# Mutating a nanobody against holo-[acyl-carrier-protein] synthase

The target is holo-[acyl-carrier-protein] synthase from Candidatus Calescamantes bacterium.

Target sequence: MMVKGVGIDIIRISRVEKVYSTHGERFLKRVFSDEEIRYILRSEAKFLERVASTFSAKEAVFKTIGMKRPIIFREIEIIRKPFPSVRIYGHTKDEALRKGIHQIFVSISHDGDLCITIAIAVG

Starting nanobody, numbered sequentially along the chain: QVQLVESGGGLVQAEGSLRLSCLVSGDRFSNYFAGWYRQAPGKQREFVARIFPFDITDYADSVRGRFTISKDNSKKTLYLQMGSLQPEDTAVYYCRLSLSGTYWGQGTQVTVSS

All structures and outcomes here are computed predictions, and none is a laboratory measurement.

## Round 1

N31D/S98A/L99F brings a large predicted loss against the starting nanobody. Originally, binder N31 hydrogen-bonds to target Y20 and S21, binder S98 hydrogen-bonds to target E44, and binder L99 nestles against target Y20, F47 and L48. The variant cannot be placed reliably, so the damage cannot be traced to one mutation.

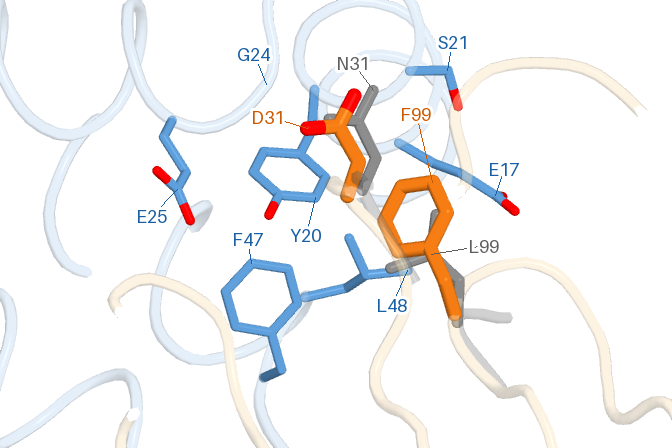
Binder L99F and N31D near target Y20, S21, F47 and L48, with old side chains gray, new ones orange and target residues blue. These views use one predicted model apiece and draw its polar contacts as dashes; the text goes by what most predictions agree on, which may be fewer bonds.

## Round 2

With F54K alone, predicted affinity falls sharply. In CDR2, F54 lies against target E25, L28, K29, I37 and L41, and its backbone hydrogen-bonds to E25. Lysine keeps only a contact with E25, without that bond. A thin, charged side chain probably cannot replace a ring on this largely nonpolar patch.

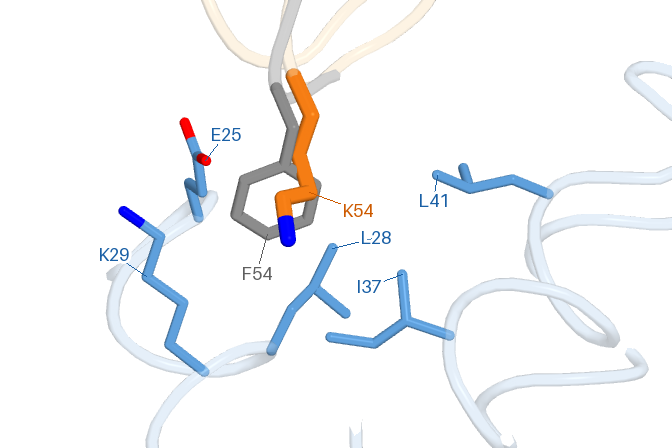
Binder F54K beside target E25, L28, K29, I37 and L41.

## Round 3

P53A/F54I/S98Y is expected to hurt badly. It replaces the binder proline resting on target L41, the neighboring aromatic ring, and the serine bonded to target E44. No dependable pose emerges to explain the loss, and the starting design remains the incumbent.

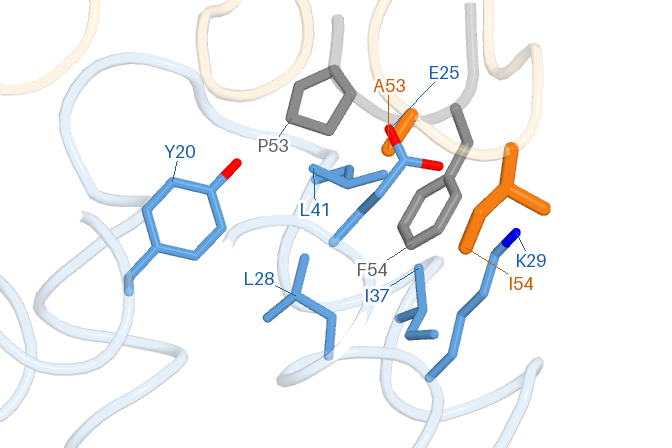
Binder F54I and P53A near target E25, L28, I37 and L41.

## Round 4

S30R/N31F/G101R gives a predicted gain and becomes the incumbent. In CDR1, F31 keeps the backbone hydrogen bond to target Y20 and trades asparagine's bond to target S21 for contact across Y20, S21, T22 and G24. Binder R30 only grazes target T22, binder R101 finds no lasting partner, and binder D55 now sits near the like-charged target E25. The ring's broader coverage is a plausible cause, though this round does not isolate it.

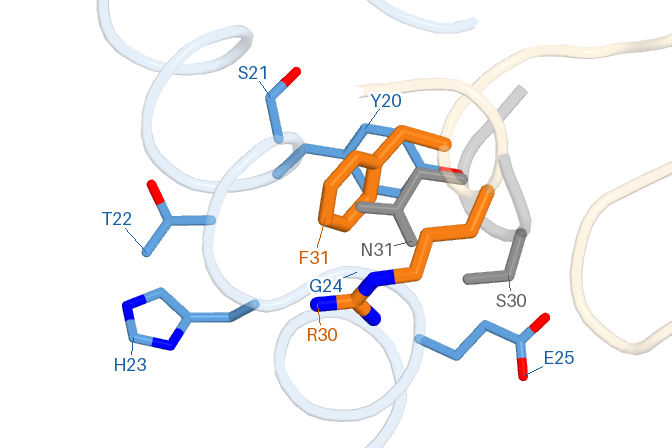
Binder N31F and S30R along the target stretch from Y20 to E25.

## Round 5

For F31L/R50F/L99Y, the predicted effect is strongly negative. Binder L31 retains its backbone bond but otherwise meets only target S21. Binder F50 leans on target E44 where arginine made a salt bridge, and binder Y99 keeps target Y20 and F47 while losing E17 and L48. Any of these losses could contribute, and new CDR2 contacts with target L41 and E25 do not compensate.

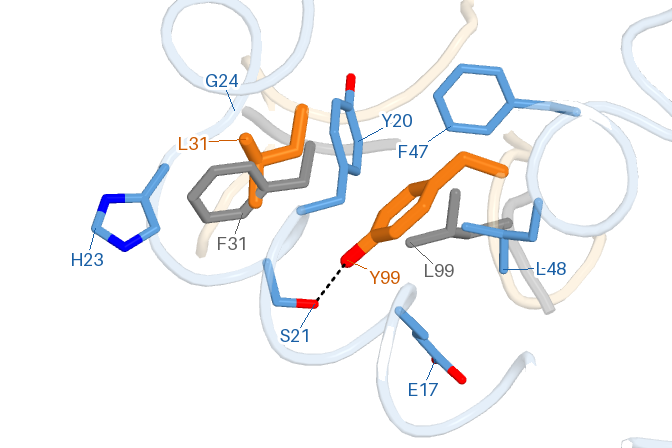
Binder L99Y and F31L near target E17, Y20, S21, F47 and L48.

## Round 6

Predicted affinity falls steeply with L99K. The CDR3 lysine forms a salt bridge with target E17 but leaves Y20, F47 and L48. Binder F31 also loses target Y20 and S21, while binder R30 picks up hydrogen bonds to the target backbone. The new polar contacts appear to be a poor exchange for leucine's hydrophobic fit.

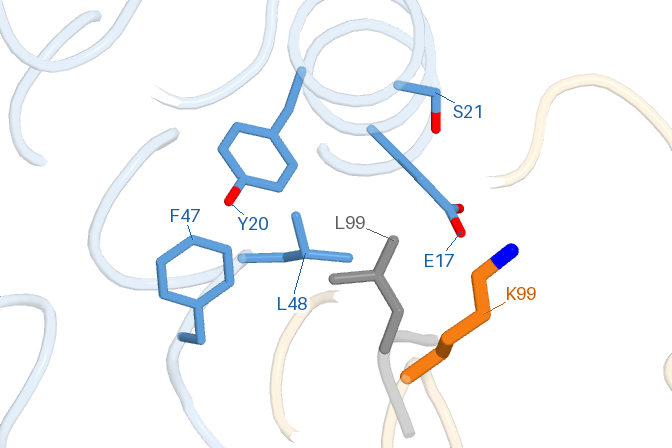
Binder L99K among target E17, Y20, S21, F47 and L48.

## Round 7

F31N/F52V/S100G leaves predicted affinity about level, so the incumbent stays. Binder N31 hydrogen-bonds to the backbone of target Y20 and S21, binder V52 loses a faint contact with target L41, and binder G100 gives up the bond to target E17. Asparagine's bonds may substitute for the ring's coverage, which cautions against crediting round 4 to F31 alone.

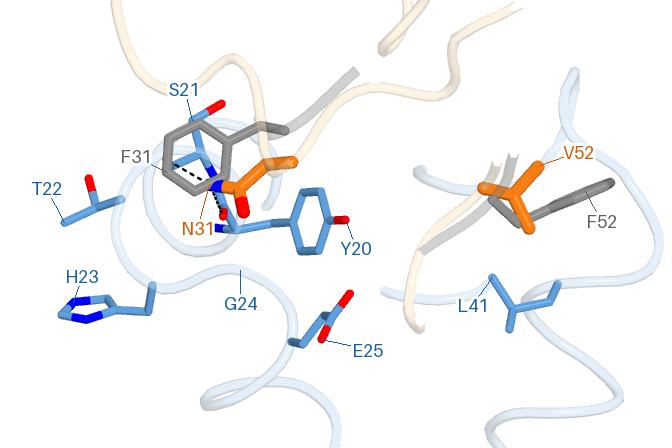
Binder F31N and F52V near target Y20, S21, G24 and L41.

## Round 8

F31H is predicted to be roughly neutral and is not kept. Histidine preserves the backbone bond to target Y20 and still covers Y20, S21 and G24, losing only T22. A more polar ring seems to serve about as well here.

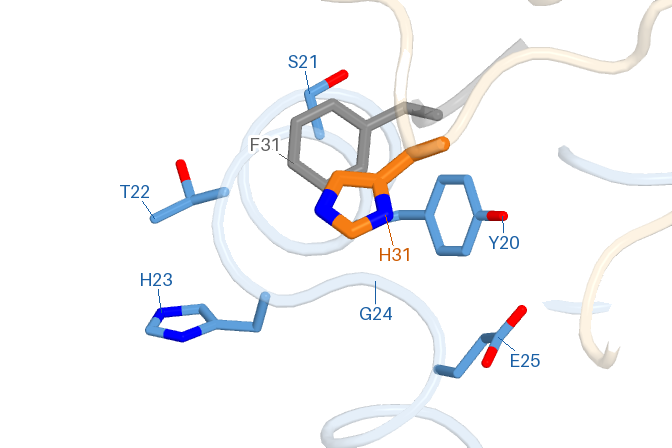
Binder F31H against the target stretch from Y20 to E25.

## Round 9

R28T/F29I/Y32K is expected to help, and all three mutations carry forward. None of these new CDR1 residues holds a steady contact, and binder R28's hydrogen bond to target S21 disappears. Elsewhere, binder F31 exchanges target T22 for H23 and E25, binder P53 reaches target E25, and binder L99 loses target E17. The close approach of binder D55 to target E25 also ends. The benefit may be indirect, through a resettling of the loops.

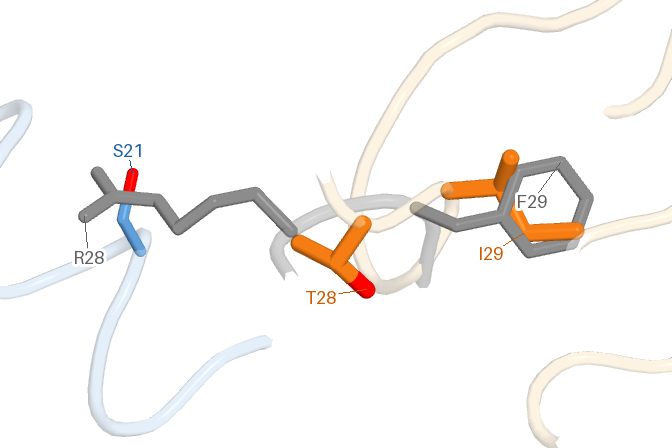
Binder R28T and F29I with target S21.

## Round 10

Predicted affinity rises with F52K, making this the new incumbent. Lysine only brushes target L41, just as phenylalanine did from this CDR2 position. The contacts do not explain the gain.

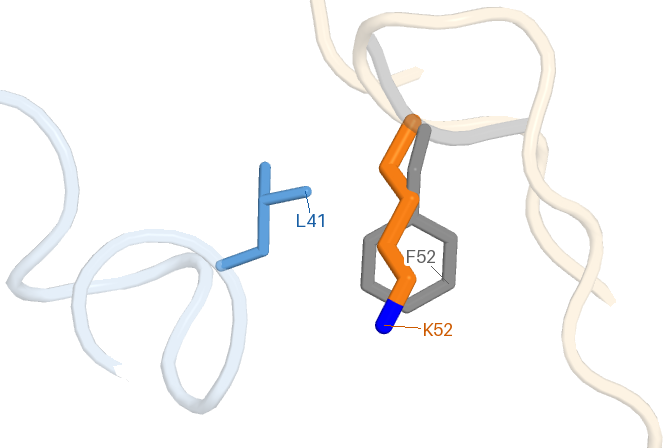
Binder F52K next to target L41.

## Round 11

F33S/I56V/S100E produces a large predicted loss. Binder S33 hydrogen-bonds to target E44 but lacks the ring's contact with target F47, and binder V56 loses a marginal contact with target L41. Binder E100 gains a bond to target S21, yet puts a negative charge beside target E17, serine's former partner. Binder L99 also slips off target Y20 and L48. Repulsion and lost nonpolar contact are both plausible causes.

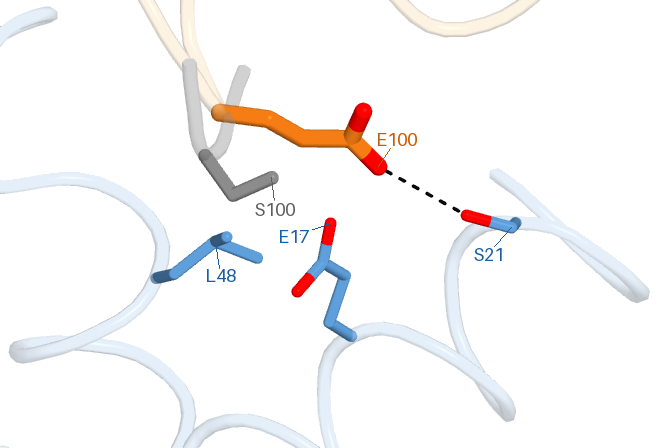
Binder S100E near target E17, S21 and L48.

## Round 12

S98R makes little predicted difference, and the incumbent stands. Arginine lies along target E44 and A45 in place of serine's hydrogen bond to E44. Despite the opposite charges, no salt bridge appears, perhaps because binder R50 and R96 already engage that carboxylate.

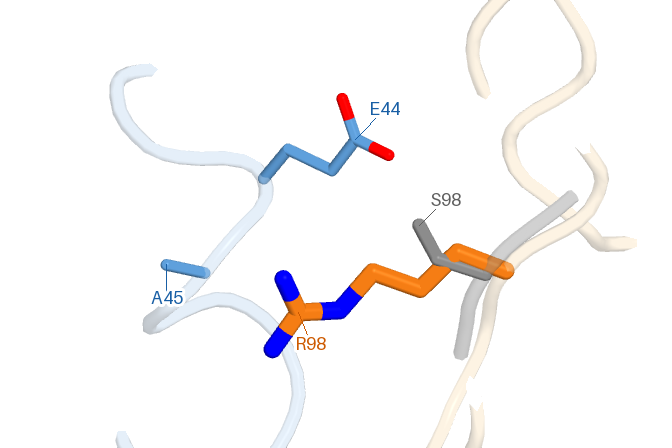
Binder S98R beside target E44 and A45.

## Round 13

The predicted effect of F31L/P53V/L99Y is heavily negative. Binder L31 loses target H23, and binder F54 loses target L41. However, binder V53 adds target Y20 and E25, and binder Y99 adds target E17 to leucine's partners. The contacts explain the size of the drop poorly, although losing proline's rigidity or crowding the leucine site could matter.

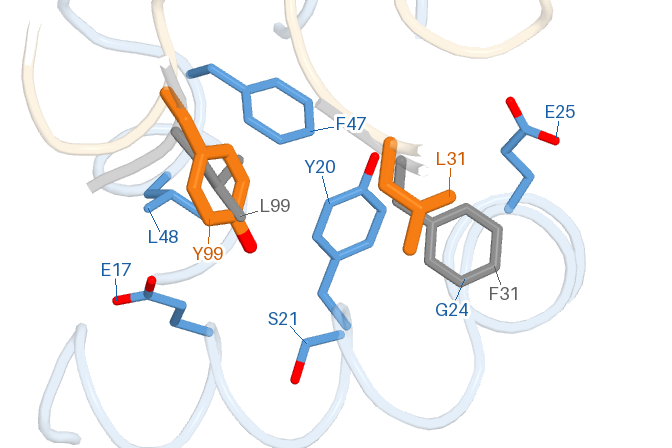
Binder F31L and L99Y near target E17, Y20, E25, F47 and L48.

## Round 14

F31S/F33V/R50K is expected to hurt considerably. Binder K50 preserves the salt bridge with target E44. Binder S31 hydrogen-bonds to target E25 but no longer covers S21, H23 or G24, while binder V33 loses target F47 and binder L99 loses target L48. Shrinking both rings probably removes too much contact surface.

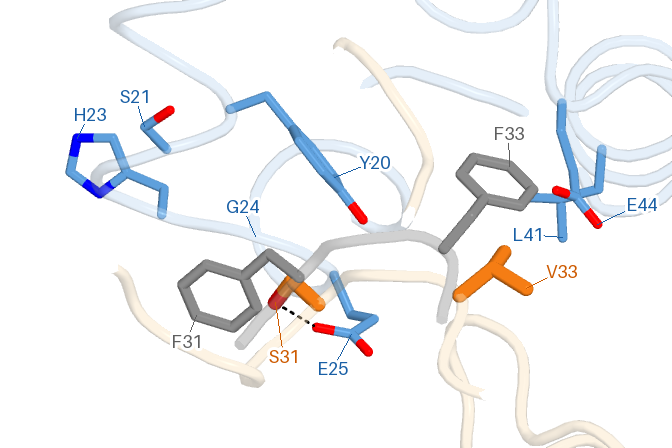
Binder F31S and F33V near target Y20, S21, E25 and E44.

## Round 15

With P53G/F54Y/L99E, predicted affinity falls far below the incumbent's. The variant has no trustworthy pose to inspect. On chemical grounds, glycine may loosen CDR2, while the new hydroxyl and carboxylate may be poorly suited to the target's nonpolar patches.

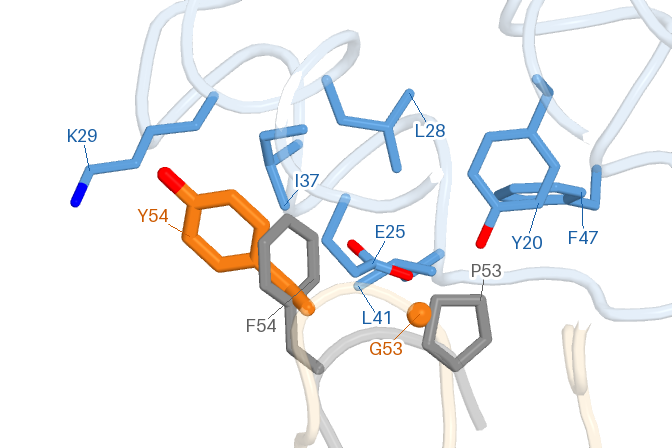
Binder F54Y and P53G near target E25, L28, I37, L41 and F47.

## Round 16

F33E/F54R/S98G gives a severe predicted loss, and its placement is uncertain. Charged side chains replace the binder rings that covered target F47 and the patch around L28, and glycine removes the hydroxyl bonded to target E44. Binder E33 might also repel E44, but these effects cannot be separated.

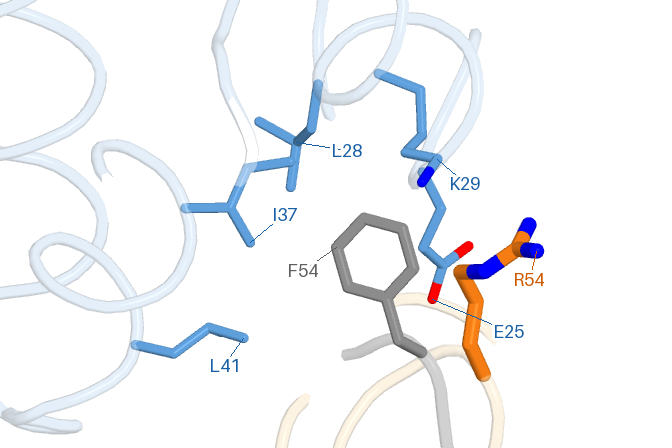
Binder F54R, with the variant overlaid on the earlier design's pose, near target E25, L28, K29, I37 and L41.

## Round 17

F31Y/F33R/S100M has a strongly negative predicted effect. The nanobody shifts, so that its Y31 occupies the patch its F54 held, and its M100 meets target Y20, F47 and L48. Binder R33 and R30 form salt bridges with target E44 and E25, respectively, but binder R50's bridge and F54's backbone bond are lost. The rearranged interface seems to fit less well despite its new pairings.

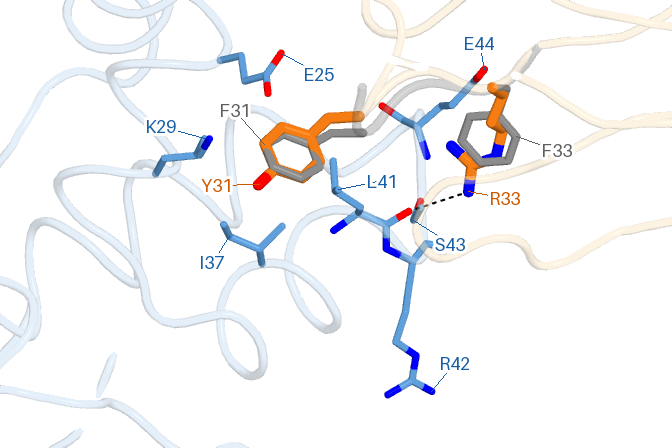
Binder F31Y and F33R, with the old binder overlaid on the new pose, near target E25, I37, L41, R42 and E44.

## Round 18

R50S leaves predicted affinity essentially unchanged and is not adopted. The salt bridge with target E44 vanishes, while binder K52 gains a hydrogen bond to the backbone of target L41. That bond may compensate, or binder R96 may be partner enough for E44.

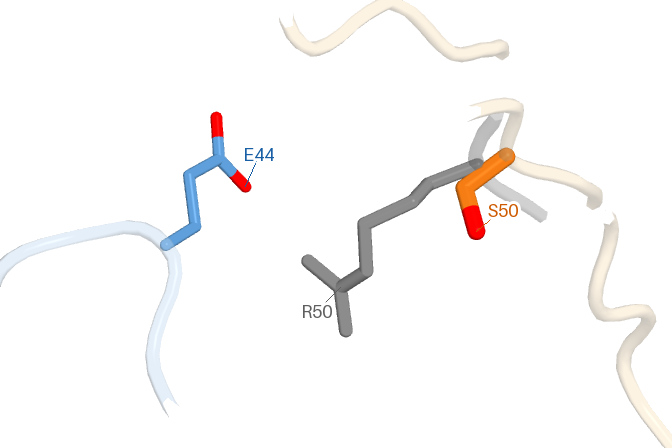
Binder R50S with target E44.

## The final design

The best design is the incumbent from round 10. It carries R28T/F29I/S30R/N31F/Y32K/F52K/G101R and shows a large predicted gain over the start, with a confidently modelled interface.

Final sequence: QVQLVESGGGLVQAEGSLRLSCLVSGDTIRFKFAGWYRQAPGKQREFVARIKPFDITDYADSVRGRFTISKDNSKKTLYLQMGSLQPEDTAVYYCRLSLSRTYWGQGTQVTVSS

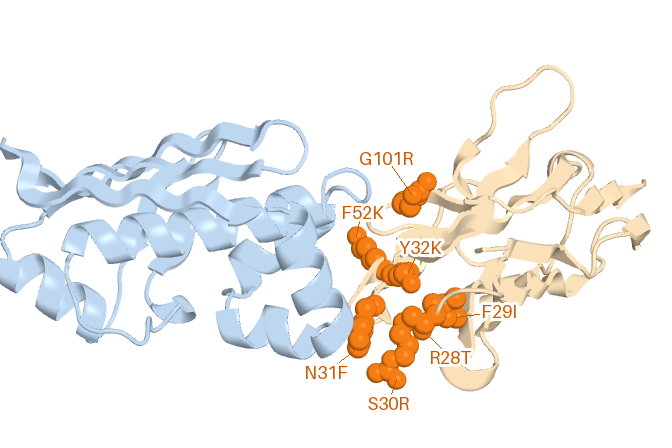
The final complex, with the target pale blue, the binder pale orange and side chains that differ from the start as orange spheres.

## What this target wants from a binder

The predictions favor hydrophobic anchors: binder F54 against target L28, I37 and L41, and binder L99 against target Y20, F47 and L48. Lysine at either position is enough for a large predicted loss, and every combination altering either also fares badly. Binder F33 and P53 extend the coverage around target F47 and L41 and look worth keeping, though they are only ever changed alongside other residues.

At binder position 31, phenylalanine or histidine suits the target stretch around Y20, and hydrogen-bonding asparagine appears workable. Leucine, serine, aspartate and tyrosine occur there only in losing combinations.

The polar contacts look more forgiving. Binder R50, R96 and S98 engage target E44, yet R50S and S98R are each tolerated, and R96 is untested. A small, uncharged residue at binder position 100 seems to suit target E17, whereas an acid risks repulsion.

Overall, the predictions favor keeping charge out of the anchors and varying their surroundings, where F52K and the grouped CDR1 mutations of round 9 bring predicted gains with little direct contact.